# Designing a minibinder for a head-tail adaptor protein

The target was a head-tail adaptor protein from Alphaproteobacteria.

Target sequence: MRSGSLRDRVVFEAESLTPDGGGGNMRAWVAAVTTRGQFIPERGRERLETGRLEAALGGVLRVRSSAATRAITPEHRVTINGDVFQIRSVSNPDRRNKMIEMSVERGVAT

Starting binder sequence: MSPELRAILEFEARLNRRMAENAERQLRASGGEYDEDERQYIRQFIAMRKRVIAALEELLRQQ

Predicted structure:
Amino acid sequence: MRSGSLRDRVVFEAESLTPDGGGGNMRAWVAAVTTRGQFIPERGRERLETGRLEAALGGVLRVRSSAATRAITPEHRVTINGDVFQIRSVSNPDRRNKMIEMSVERGVAT
Amino acid sequence: MSPELRAILEFEARLNRRMAENAERQLRASGGEYDEDERQYIRQFIAMRKRVIAALEELLRQQ
Repeated sequence: MRSGSLRDRVVFEAESLTPDGGGGNMRAWVAAVTTRGQFIPERGRERLETGRLEAALGGVLRVRSSAATRAITPEHRVTINGDVFQIRSVSNPDRRNKMIEMSVERGVAT
Repeated sequence: MSPELRAILEFEARLNRRMAENAERQLRASGGEYDEDERQYIRQFIAMRKRVIAALEELLRQQ
């Protein structure tokens, strides 16, 4: 109910590529911004006909606007309470920039 | 230890140092953007990165 509660643990990560010594690169996600936020899971109808319970597939993540969080783009990924999500979009605040809203979805990291 | 294992441990130490430095920069730049609970979360995150670094550096010293 309260949309302004910032109790979830949020870590935004940026990808860093480092040569692996074998002609390729090793990808590593590095915590870039560590903050609190509010994850609002998308309430969905039962997606599976079997009734199997799943972790939330996606939703809206709200974080306080700051110099650090304003630099976040869909190229980052985010860990919310230990679960990894992809960032689909970042809302463009059109008034006061007190909060940033992001559409996030559980994805498979490569 | 093998050169491959040493390279892995050194890489992990560098990553954790970068993560700690990023979070420290956040705290220095925060002004009034974070409440005390959020600042404490960031401090705890930094402390964990530093503990991981210390453990990795100890392993690297033992050879």

Nothing was measured in the laboratory; all structures and effects on binding were computed predictions.

## 1. L15->E

The starting binder served as the first reference. Its L15, in helix 1, rested against the target's A28. Carrying L15->E, the candidate was predicted to bind far more weakly than the reference. It had no reliable pose, probably because a charged carboxylate was costly to bury against a nonpolar patch.

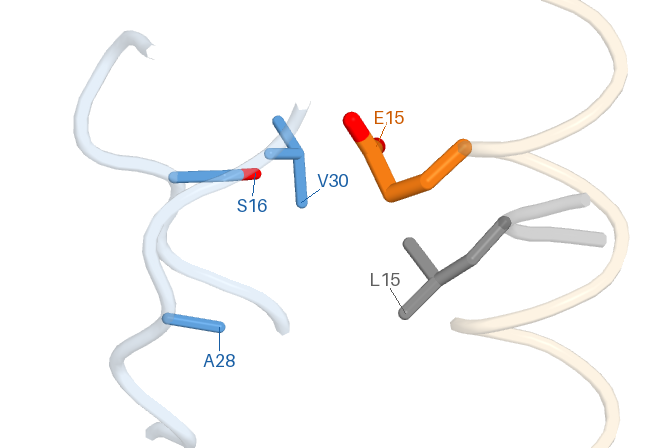
Binder mutation L15->E near target S16, A28 and V30, with the old side chain gray, the new one orange and target residues blue. These views use one predicted model apiece and draw its polar contacts as dashes; the text goes by what most predictions agree on, which may be fewer bonds.

## 2. D37->I and F45->L

In helix 2, D37 grazed the target's R36, while F45 packed against target V11, A31 and T34. With these mutations, the predicted interaction was severely undermined, and the binder could not be placed with confidence. Leucine may have covered less surface than the ring, but either change could have been responsible.

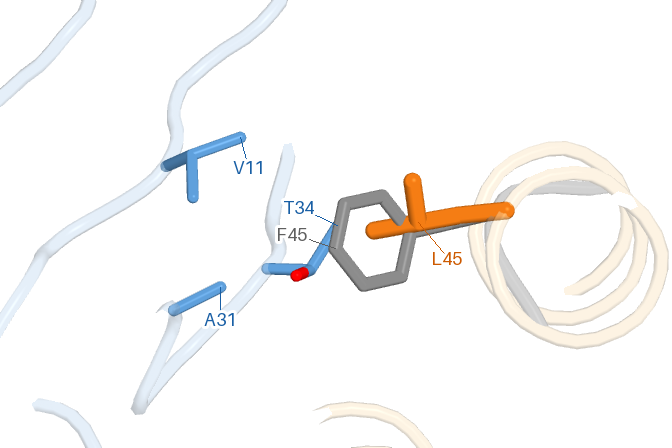
F45->L overlaid on the reference pose, with target V11, A31 and T34.

## 3. F45->I

This candidate changed only F45, the ring lying against target V11, A31 and T34. Compared with the reference, predicted binding was weaker. Isoleucine kept the contact with T34 but lost V11 and A31. Being hydrophobic was apparently not enough: the side chain also needed the breadth to span the patch.

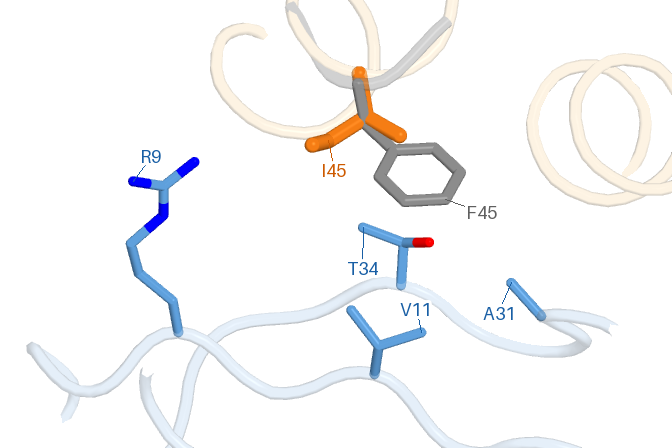
F45->I with target R9, V11, A31 and T34.

## 4. E33->Q and E38->F

The binder's loop residue E33 touched target S66. E38, in helix 2, packed against target T35 and R36, hydrogen-bonded to T35 and the R36 backbone, and formed a salt bridge with R64. The candidate fell far short of the reference in predicted binding, with no dependable pose. A bulky ring unable to make those polar bonds was a plausible cause, although it was not tested alone.

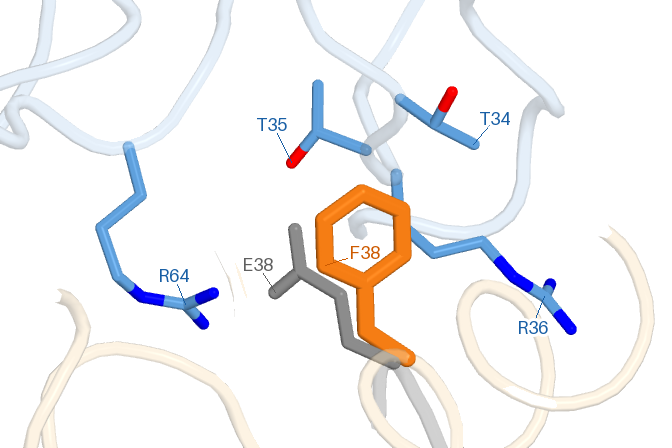
E38->F overlaid on the reference pose, with target T34, T35, R36 and R64.

## 5. Q26->M and Y41->Q

Q26, in helix 1, touched target V33 and T34 and hydrogen-bonded to the T34 backbone. Y41, in helix 2, lay across target R9, T34, T35 and R36. Carrying both mutations, the binder formed a much weaker predicted interaction than the reference, and its placement was uncertain. The pair removed both a hydrogen-bonding amide and a broad aromatic surface, and either loss might have been decisive.

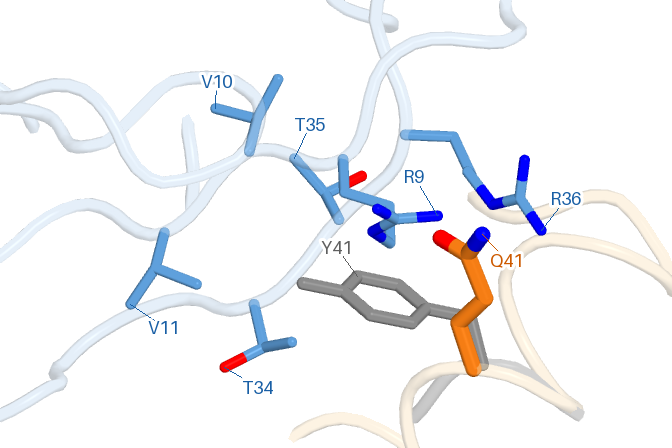
Y41->Q overlaid on the reference pose, with target R9, V10, V11 and T34 to R36.

## 6. M19->Y

M19, in helix 1, packed against target V30 and A31. M19->Y sharply undermined the modelled interaction and left no credible pose. Helix 1 ran close to the target's strand here, and a rigid ring probably could not fit where flexible methionine had.

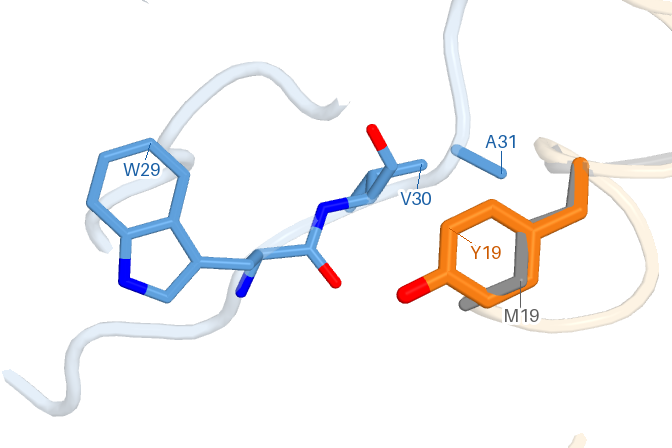
M19->Y overlaid on the reference pose, with target W29, V30 and A31.

## 7. R18->K and Q26->I

R18, in helix 1, hydrogen-bonded to target S16 and leaned on V30. Q26 touched target V33 and T34 and bonded to the latter's backbone. Against the reference, predicted binding was far weaker, with no trustworthy pose. Lysine kept arginine's charge without its hydrogen-bonding geometry, and isoleucine had no polar group, so both bonds may have suffered.

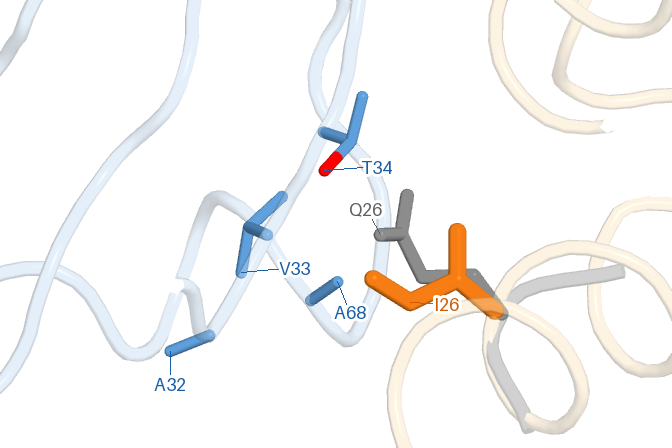
Q26->I overlaid on the reference pose, with target A32, V33, T34 and A68.

## 8. F45->E

Here glutamate replaced the binder ring that covered target V11, A31 and T34. The candidate greatly underperformed the reference in predicted binding and could not be docked convincingly. Isoleucine at this position had only reduced the coverage, whereas glutamate also brought charge to a largely nonpolar patch, which likely explained the larger penalty.

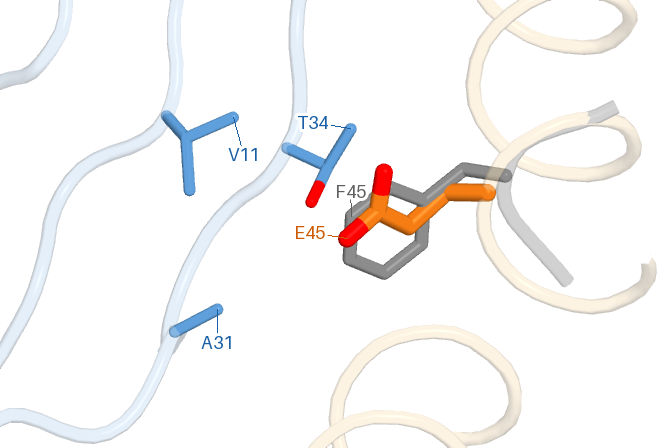
F45->E with target V11, A31 and T34.

## 9. Y34->D

The binder's Y34, in the loop between helices 1 and 2, only brushed target T35, R64, S66 and A68. Carrying Y34->D, the candidate was predicted to bind more strongly and became the reference.

D34 made just a marginal contact with R64, while binder E33 lost its packing on S66 and E38 its packing on R36. The contacts did not explain the gain, though an acid near R64 may have been electrostatically favorable.

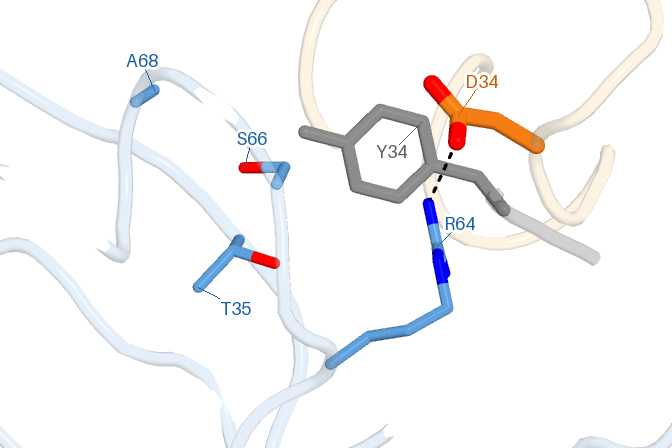
Y34->D with target T35, R64, S66 and A68.

## 10. Q26->I and E36->P

In the new reference, Q26 touched target V33 and A68 and still bonded to the T34 backbone. The binder's E36, early in helix 2, had no lasting target contact. These mutations badly undermined the predicted interaction, and no reliable pose emerged.

Proline could have disturbed the helix. However, every candidate lacking Q26 had fared poorly, which suggested that its amide mattered, even though it was never changed alone.

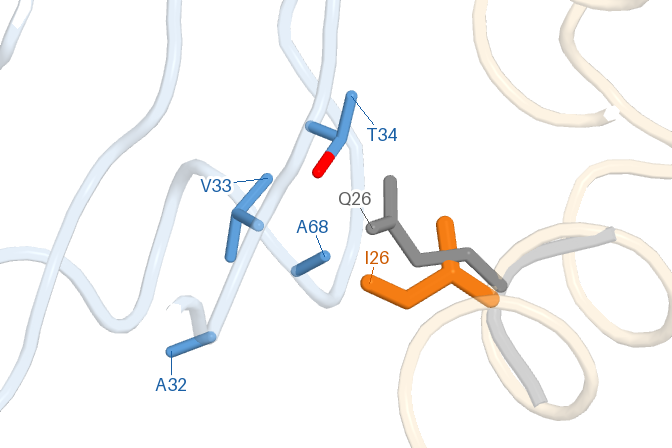
Q26->I overlaid on the reference pose, with target A32, V33, T34 and A68.

## 11. L15->H and E38->K

L15 rested on target A28, while E38 packed against and hydrogen-bonded to T35 and paired with R64. Relative to the reference, modelled binding was much weaker and the pose was unresolved. Histidine brought polarity to a nonpolar contact, and lysine put positive charge beside the target's arginines. Either could have done the damage.

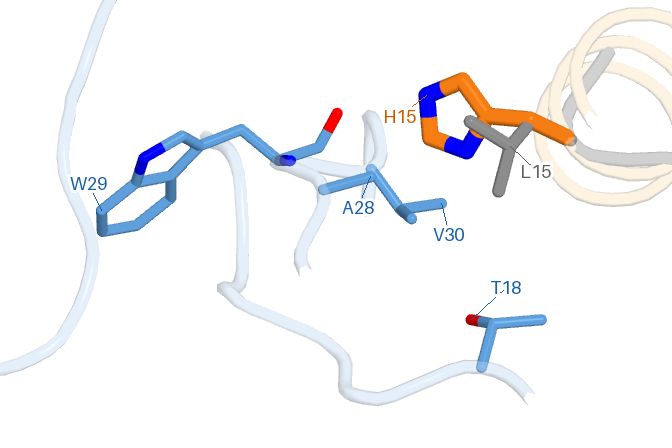
L15->H overlaid on the reference pose, with target T18, A28, W29 and V30.

## 12. N22->S and E38->D

N22, in helix 1, hydrogen-bonded to the backbone of target A31, and E38 engaged target T35 and R64. This candidate fell well below the reference in predicted binding, without a convincing pose. Both replacements stayed polar but were shorter, so one or both may have failed to reach their partners.

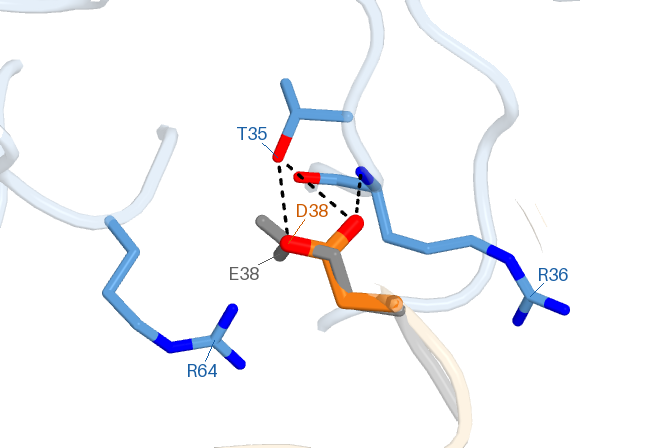
E38->D with target T35, R36 and R64.

## 13. F11->V and M19->S

In helix 1, F11 covered target T18, D20, M26 and A28, while M19 packed against V30 and A31. Carrying these mutations, the binder formed a stronger predicted interaction and became the reference.

Binder V11 kept D20 and M26. S19 touched A31 and gained a hydrogen bond to its backbone. Elsewhere, binder D35 formed a salt bridge with R64, I42 met target T34, and F45 regained contact with target V11. Smaller side chains may have let the helices settle better, consistent with the poor result for tyrosine at 19, but neither mutation could be credited alone.

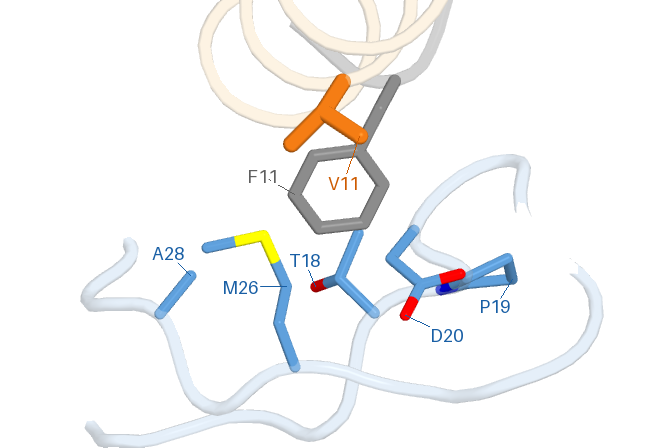
F11->V with target T18, P19, D20, M26 and A28.

## 14. L15->V and G32->A

L15 now touched target T18 and A28, whereas the binder's loop residue G32 made no persistent contact. With these mutations, the predicted interaction was reinforced, and the candidate became the reference.

V15 packed against target V30 instead, and the new alanine stayed clear of the target. Binder A7 and E10 gained contacts with D20, and binder V11 with T18. A compact, still nonpolar residue at 15 may have brought helix 1 closer, while alanine may have stiffened the loop. Their contributions were not separated.

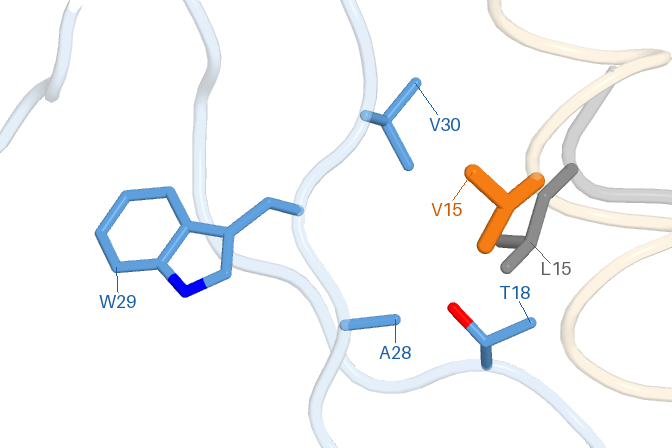
L15->V with target T18, A28, W29 and V30.

## 15. I8->Q and D37->N

I8, in helix 1, skimmed target M26, and D37 skimmed target R36. In predicted binding, the candidate was roughly equivalent to the reference, which was retained. Q8 packed against M26, while N37 remained marginal. Both positions probably lay too near the rim to matter much.

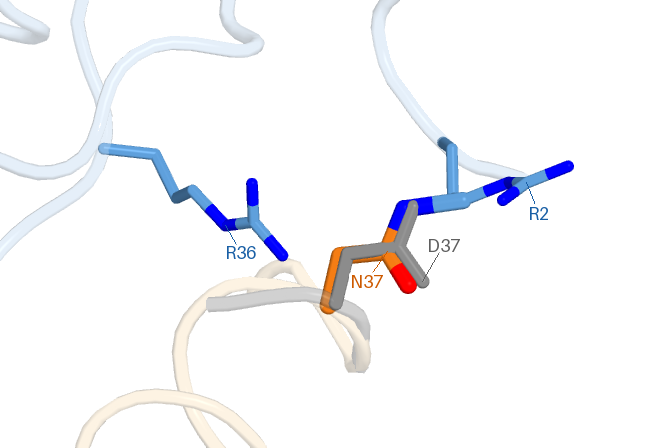
D37->N with target R2 and R36.

## 16. R14->N and E38->T

R14, in helix 1, packed against target T18 and P19 and bonded to the P19 backbone. E38 still held target T35 and R64. The candidate about matched the reference in predicted binding and was not carried forward.

N14 kept the backbone bond but lost the packing. T38 still touched T35 but lost the hydrogen bond and salt bridge. Meanwhile, binder E33 gained contact with target S66, a bond to the A67 backbone and a salt bridge with R70. These may have compensated, so E38 was not indispensable in this setting.

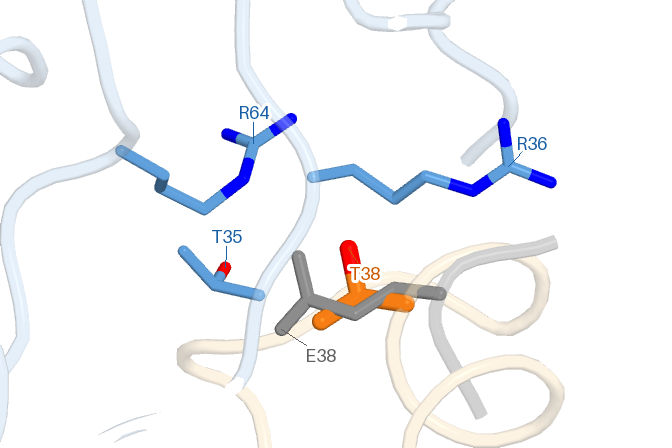
E38->T with target T35, R36 and R64.

## The final design

Candidate 14 was the best overall, carrying F11->V, L15->V, M19->S, G32->A and Y34->D. It had a confidently modelled interface and was predicted to bind far better than the starting binder.

Final binder sequence: MSPELRAILEVEARVNRRSAENAERQLRASGAEDDEDERQYIRQFIAMRKRVIAALEELLRQQ

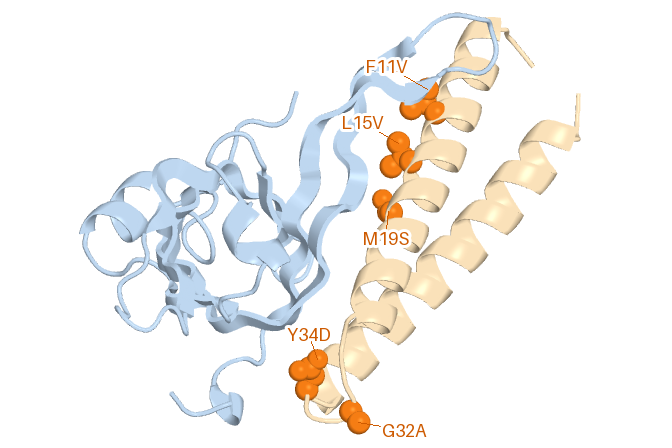
The final complex, with the target pale blue, the binder pale orange and side chains differing from the start shown as orange spheres.

## What this target wanted

Along helix 1, the predictions favored compact side chains: valines at binder positions 11 and 15, facing target T18, D20, M26 and V30, and serine at 19 against A31. They also favored keeping the hydrogen bonds from binder R14, R18, N22 and Q26 to target P19, S16, A31 and T34, respectively, mostly through the target's backbone. Evidence for all these choices came largely from paired mutations.

On helix 2, the predictions favored aromatic breadth, most clearly F45 over target V11, A31 and T34, and less certainly Y41 across target R9 and T34 to R36. Near target R64, they favored acidic binder residues at 34, 35 and 38, although threonine at 38 was tolerated in one pairing.

They disfavored glutamate at binder positions 15 and 45, a bulky ring at 19 and a smaller side chain at 45. More tentatively, they argued against replacing Q26 with a nonpolar residue or placing phenylalanine, lysine or aspartate at 38.